The surface this nanobody covers is a mostly helical face of the target, where leucine and isoleucine side chains lie among charged and polar ones, together with a short stretch of strand. The target is a plasmid stabilization system protein from unclassified Candidatus Peregrinibacteria, or possibly one domain of it.

Target sequence: MDKIQKFLLKLNTANRITLLEALNDVKALNLEKYDIKQLQGFRSIFRLRKGKIRIIFRKDGDIGTLLDISYRKDAYRK

Starting nanobody: QVQLQESGGGLVQAGGSLRLSCAASGSSISNYVAGWYRQAPGKQREFVAISIPDLIEYAGSVKGRFTISRDNAKNTVYLQMNSLEPEDTAVYYCNVFNWRNDYWGQGTQVTVSA

In silico complex, binder last:
Amino acid sequence: MDKIQKFLLKLNTANRITLLEALNDVKALNLEKYDIKQLQGFRSIFRLRKGKIRIIFRKDGDIGTLLDISYRKDAYRK
Amino acid sequence: QVQLQESGGGLVQAGGSLRLSCAASGSSISNYVAGWYRQAPGKQREFVAISIPDLIEYAGSVKGRFTISRDNAKNTVYLQMNSLEPEDTAVYYCNVFNWRNDYWGQGTQVTVSA
């Protein structure tokens, strides 16, 4: 099972929708509403945080490329 | 590796229904997150629905009106859109993605007149 599918199955509805919207926004580099931090030592790699969800991505010109997704366990389905 | 072709868009009156289809070729999409997104004039592309085994999720604005389904034997994803309103007017895009890959169709126009 793909890593993204595993996340979607484990998250509750609210966090699932948050992840899907954040993934779309990362790919389009629409980042203004998120807590973004550049990773130390990397010019083009960033961490997005929204609620319980964290996404690591690389800026590739006008698009964002996923590198990692993580979350807190309290984001599980209720 | 995966090519997506949408069909079924068009002009419809408010309250009407449309069924969108997304035929995939090249590889099976059964292991992908399959979904629909839309982009209205002057707005950013937004999530509409996704489907994986044992999970279907909708944007709040379409929940109860739209239904995503799959036919894995035909390698095809569908979006049934009921109770359409002018605010649903947009280009609708089929998407399949996994960790490494992200494939988009060309989009199909849906126009809902008052």

All structures and binding effects here are inferred by computation, not observed in experiments. Numbering is sequential along each chain rather than by an antibody scheme. Each step makes one replacement in the working design, meaning the best binder so far, and is judged against it.

## Step 1: Asp102Ala

Asp102Ala, applied to CDR3, yields a binder predicted to hold the target more tightly. Alanine gives up the aspartate's salt bridge with target Lys27 but still rests against that lysine. Three contacts appear nearby: binder Asn95 hydrogen-bonds to target Asn24, binder Trp104 packs against the same asparagine, and binder Trp99 makes a backbone hydrogen bond with target Lys27. A small, uncharged side chain may let the loop settle in a way that outweighs the lost ion pair. Ala102 joins the working design.

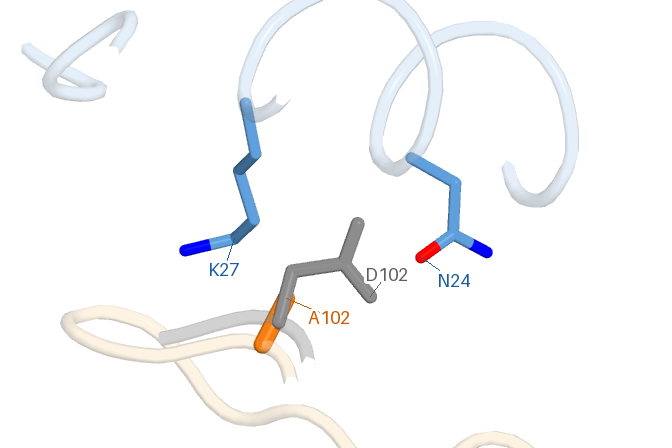
Asp102Ala near target Asn24 and Lys27, with the old binder laid onto the new pose, the old side chain gray, the new one orange and target residues blue. Throughout, dashed lines are the polar contacts of just the one model drawn; the text counts only contacts that most of the models share.

## Step 2: Ile52Val

For the Ile52Val variant, the modelled interface binds worse. In CDR2, isoleucine touches target Gln5 and Leu9, while valine, one carbon smaller, reaches only Gln5. Binder Val33, Phe47 and Leu55 also lose contact with target Leu8, Leu20 and Leu9, respectively. New packing between binder Glu57 and target Arg16 apparently cannot make up for the thinner hydrophobic cover, and Ile52 stays.

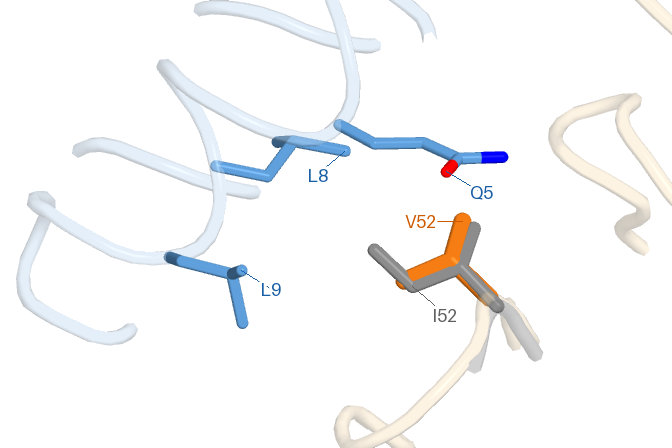
Ile52Val beside target Gln5, Leu8 and Leu9.

## Step 3: Asp54Ile

For the Asp54Ile variant, we'd expect weaker binding than the working design's. Either side chain at this CDR2 position lies against target Leu9, seemingly a natural partner for isoleucine. However, although binder Pro53 picks up target Gln5, binder Val33, Phe47 and Ile52 each lose a target leucine contact. The cost probably comes from unsettling those neighbors, so Asp54 remains.

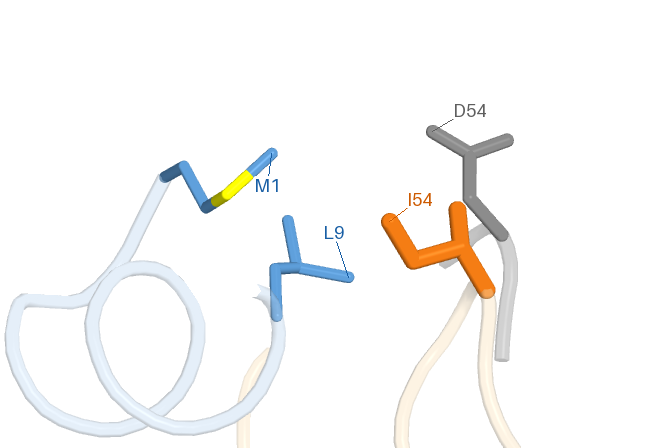
Asp54Ile with target Met1 and Leu9.

## Step 4: Trp99Ile

Trp99Ile makes the nanobody bind far worse in the prediction. This CDR3 tryptophan spans target Lys3, Ile4 and the strand from Leu66 to Ile69, with backbone hydrogen bonds to target Asp2 and Lys27. Isoleucine loses Lys3, Ile69 and the Lys27 bond, and the bond from binder Asn95 to target Asn24 also goes. Being hydrophobic seems insufficient without the reach of the indole ring. Trp99 is retained.

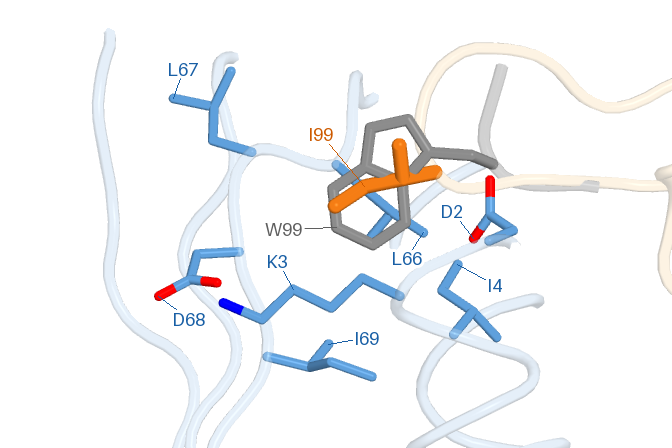
Trp99Ile among target Asp2, Lys3, Ile4 and Leu66 to Ile69.

## Step 5: Asn101Tyr

With Asn101Tyr, computed binding comes out about equal to the working design's. Asparagine and tyrosine both merely graze target Lys27 from this CDR3 position. The larger ring finds no new partner, which may be why it adds nothing, and it is not carried forward.

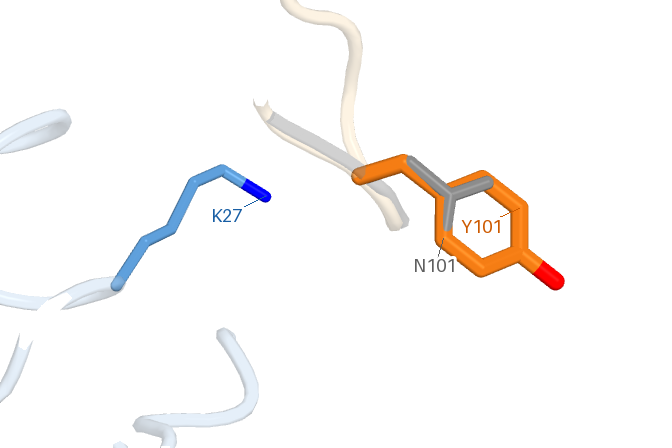
Asn101Tyr near target Lys27.

## Step 6: Asn101Asp

Where Asn101Asp is made, predicted affinity is preserved. A carboxylate could in principle pair with target Lys27, but it only brushes the lysine, as asparagine does, and forms no salt bridge. Binder Ile50 gains a contact with target Arg16 to no evident benefit. The working design keeps Asn101.

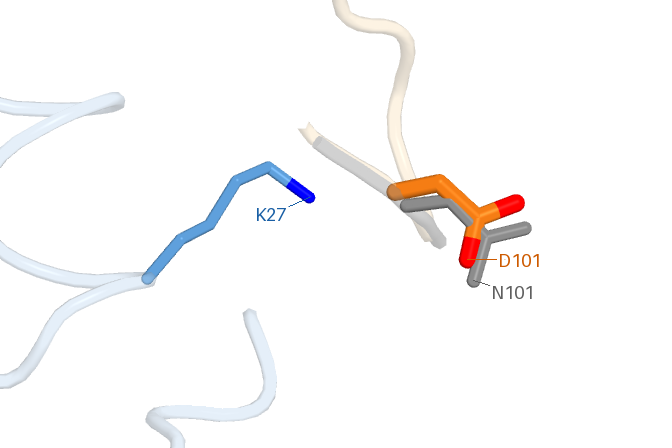
Asn101Asp alongside target Lys27.

## Step 7: Trp99Glu

Trp99Glu yields what is predicted to be a far looser binder. The variant cannot be placed reliably on the target, so there are no new contacts to compare. A reasonable inference is that glutamate both lacks the ring's broad surface and brings a charge to the nonpolar side chains of target Ile4, Leu66, Leu67 and Ile69. The tryptophan stays.

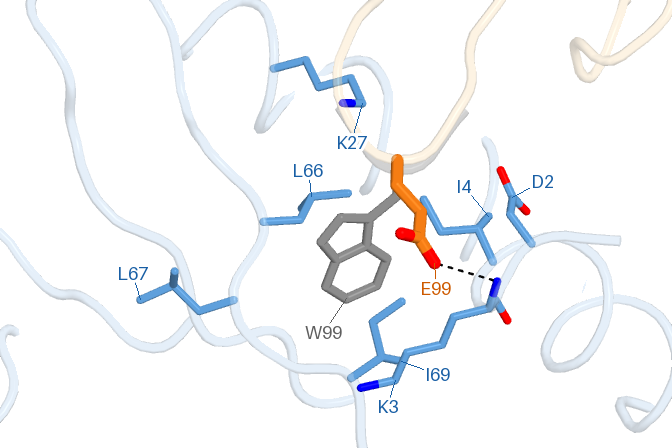
Trp99Glu with target Asp2, Lys3, Ile4, Lys27, Leu66, Leu67 and Ile69.

## Step 8: Glu57Asp

For the Glu57Asp variant, the interface is computed to bind better. Both acids at this CDR2 position touch and hydrogen-bond to target Thr13 and form a salt bridge with target Arg16, so the contacts alone don't explain the gain. Aspartate is one methylene shorter and may sacrifice less freedom to hold the same partners. The working design now carries Asp57 as well as Ala102.

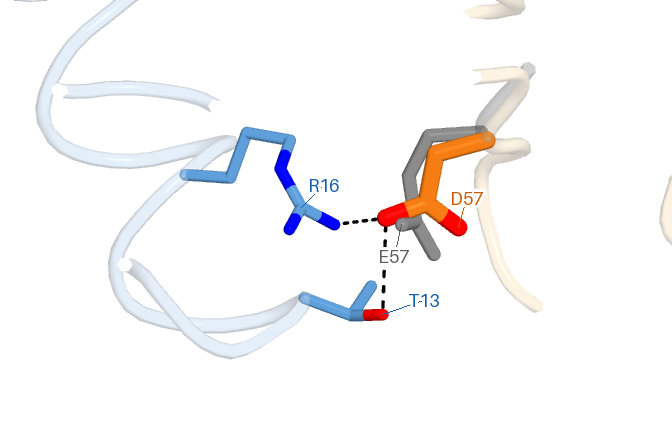
Glu57Asp beside target Thr13 and Arg16.

## Step 9: Trp99Ile

For Trp99Ile, now with Asp57 present, we'd expect binding to be weaker than the working design's. Of the tryptophan's partners, isoleucine keeps only target Ile4 and Leu66, and both backbone hydrogen bonds disappear. The penalty is less severe than in step 4, which the contacts don't account for, but both backgrounds point to a need for the large ring. Trp99 is kept.

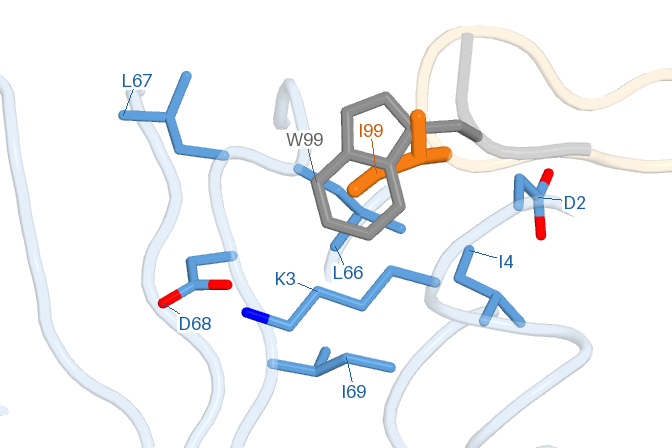
Trp99Ile shown with target Asp2 to Ile4 and Leu66 to Ile69.

## Step 10: Asn98Lys

Asn98Lys is predicted to make the nanobody bind much worse. In CDR3, Asn98 makes a backbone hydrogen bond with target Lys27, whereas the lysine variant has no dependable bound arrangement. A backbone bond needs no particular side chain in itself, so lysine's length or charge may be disturbing the loop next to binder Trp99. The replacement is dropped.

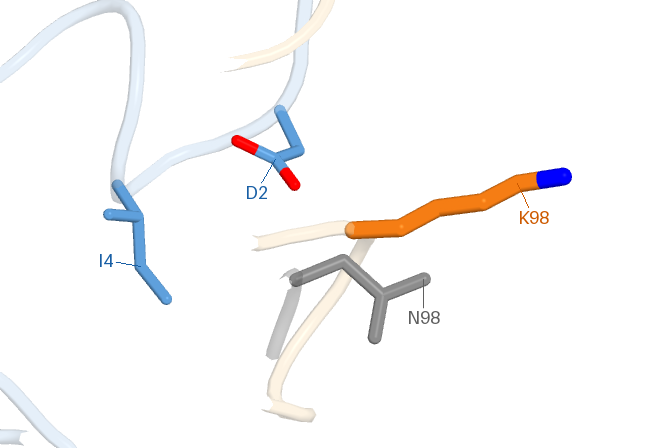
Asn98Lys near target Asp2 and Ile4.

## Step 11: Asn95Thr

With Asn95Thr, modelled binding comes out far weaker than for the working design. Asn95, at the start of CDR3, only skims target Asn24 in the current model, although the two are hydrogen-bonded after step 1. The threonine variant gives no trustworthy complex. Such light contact doesn't explain so large a loss, though a side chain branched close to the backbone might distort the loop's base. Asn95 remains.

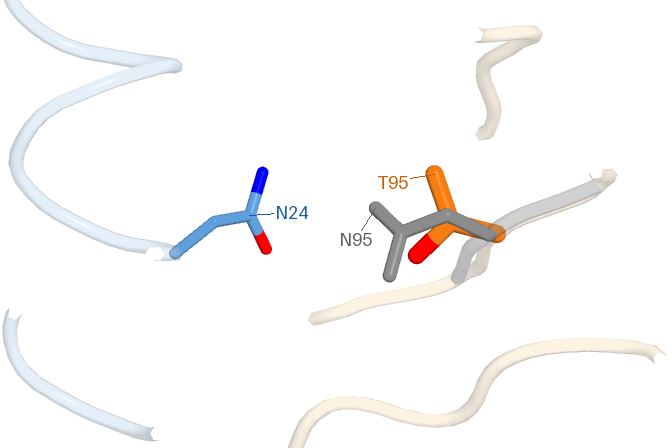
Asn95Thr near target Asn24, with the variant laid onto the earlier design's pose.

## Step 12: Asn98Trp

Where Asn98Trp is made, predicted affinity falls sharply. The asparagine's backbone bond to target Lys27 can't be checked in the variant, because its position on the target is uncertain. Tryptophan is neutral yet fares like lysine, which suggests size as the shared problem. The working design is unchanged.

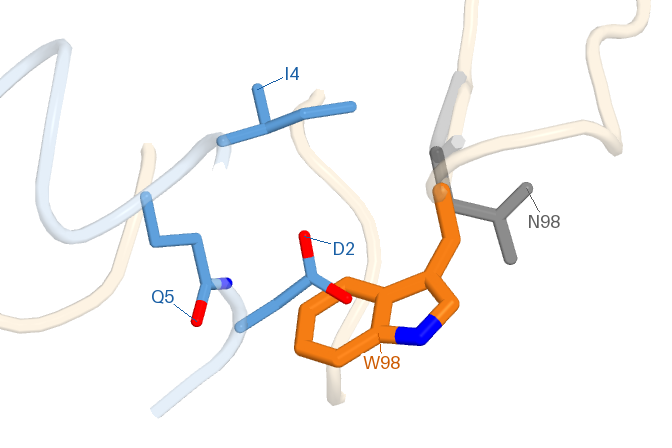
Asn98Trp with target Asp2, Ile4 and Gln5.

## Step 13: Ala102Ser

Ala102Ser, applied to the working design, yields a looser binder in the model. Alanine packs against target Lys27, while serine makes only glancing contact with it and with target Asn24, and binder Trp104 loses its packing on Asn24. Since alanine outperforms both aspartate and serine, this spot appears to prefer a side chain that is nonpolar as well as small. Ala102 stays.

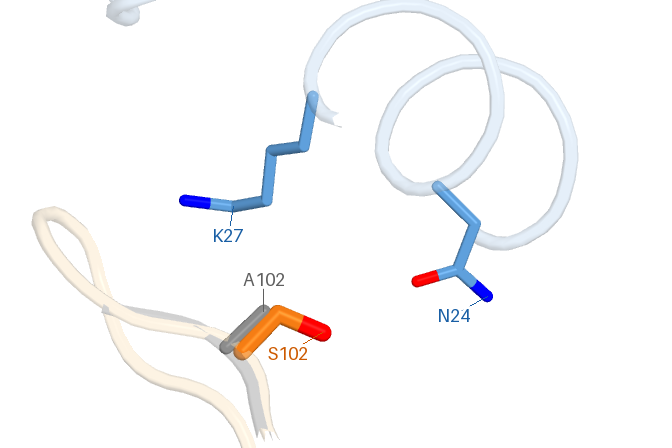
Ala102Ser beside target Asn24 and Lys27.

## Step 14: Phe97Leu

For the Phe97Leu variant, the predicted interface binds better. From CDR3, phenylalanine contacts target Ile4, Leu20 and Leu23. Leucine keeps Ile4 and Leu23 and trades Leu20 for target Lys27, while binder Arg100 gains a backbone hydrogen bond to that lysine. The smaller side chain still suits the hydrophobic patch and plausibly lets the loop sit closer to Lys27. Leu97 joins Asp57 and Ala102 in the working design.

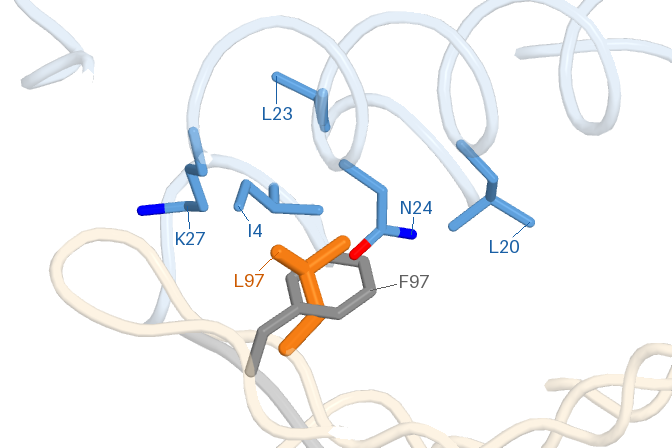
Phe97Leu among target Ile4, Leu20, Leu23, Asn24 and Lys27.

## Step 15: Tyr32Arg

For the Tyr32Arg variant, we'd expect much weaker binding than the working design's. Both side chains at this CDR1 position scarcely reach target Gln5, and the only contact lost is between binder Leu55 and target Leu8. That hardly explains the size of the drop. The tyrosine may instead support the nanobody's own loops, and it is retained.

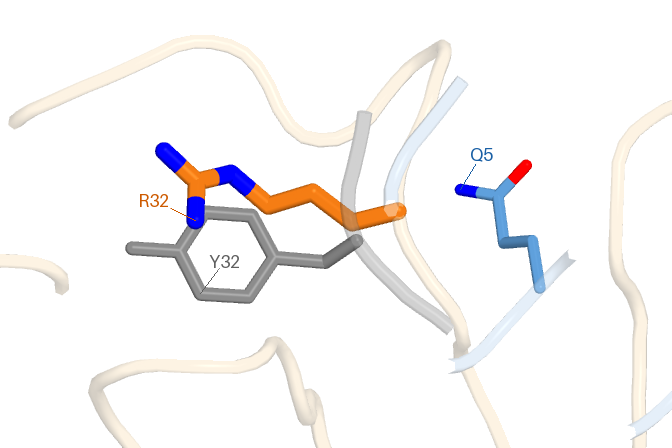
Tyr32Arg near target Gln5.

## Step 16: Asn98Asp

Asn98Asp leaves the nanobody's computed binding about the same. The backbone hydrogen bond to target Lys27 survives, although the new negative charge sits close to target Asp2. Aspartate is nearly the same shape as asparagine, so its tolerance despite a like charge supports the idea that fit matters most here. With nothing gained, Asn98 stays.

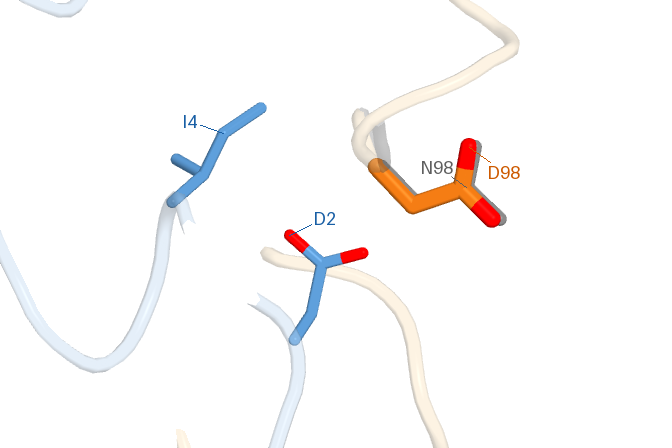
Asn98Asp beside target Asp2 and Ile4.

## Step 17: Asn98Lys

With Asn98Lys, now next to Leu97, predicted binding comes out far weaker than for the working design. Asparagine holds its backbone bond to target Lys27, while lysine again leaves no credible bound structure. Neither a smaller neighbor nor possible attraction to target Asp2 seems to offset the long side chain, and the replacement is set aside.

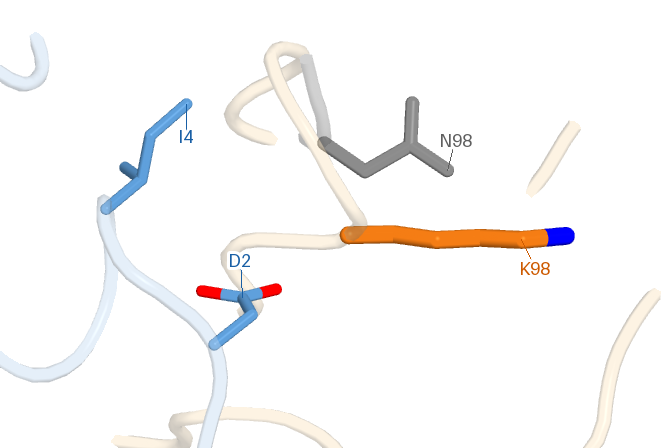
Asn98Lys shown with target Asp2 and Ile4.

## Step 18: Arg100Ser

Where Arg100Ser is made, modelled affinity holds steady. This CDR3 residue bonds to target Lys27 through the backbone, which serine can do as well as arginine, so the long charged side chain looks dispensable. Binder Trp99 loses its contact with target Ile4 at no apparent cost. The working design keeps Arg100.

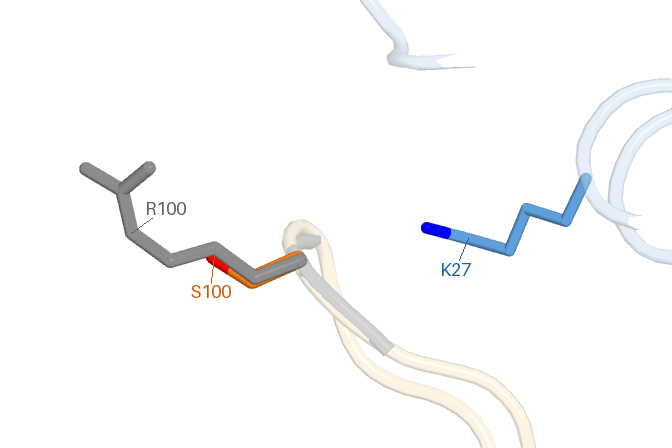
Arg100Ser near target Lys27.

## The resulting design

The best design overall is the one from step 14. It carries Glu57Asp, Phe97Leu and Asp102Ala, and is predicted to bind far better than the starting nanobody.

Final sequence: QVQLQESGGGLVQAGGSLRLSCAASGSSISNYVAGWYRQAPGKQREFVAISIPDLIDYAGSVKGRFTISRDNAKNTVYLQMNSLEPEDTAVYYCNVLNWRNAYWGQGTQVTVSA

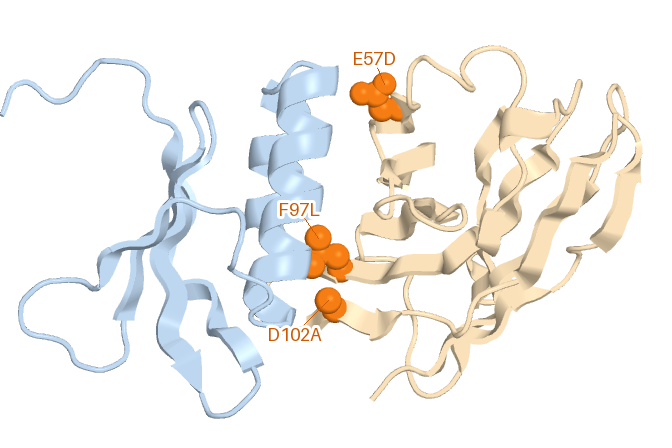
The whole final complex, with the target pale blue, the binder pale orange and the side chains that differ from the start as orange spheres.

The predictions favor a CDR3 anchored by a broad aromatic side chain, Trp99, that bridges the target's N-terminal helix and its Leu66 to Ile69 strand. Around it they favor a medium aliphatic residue at binder position 97, a small nonpolar one at 102, asparagine at 95 facing target Asn24, and compact asparagine or aspartate at 98. In this arrangement, binder residues 98 to 100 hold target Lys27 through backbone hydrogen bonds, with no salt bridge needed.

Across the rest of the face, the preferred models cover target Leu8, Leu9, Ile17 and Leu20 with hydrophobic binder residues Val33, Phe47, Ile50, Ile52 and Leu55, while a short acid at binder position 57 meets target Thr13 and Arg16. Binder positions 100 and 101 tolerate the replacements tried.

On the binder, the predictions argue against giving up the ring at 99, putting long or bulky residues at 98, shortening Ile52 or making 102 polar. They also disfavor Tyr32Arg, Asp54Ile and Asn95Thr, so a residue with little direct contact should not be assumed free to change.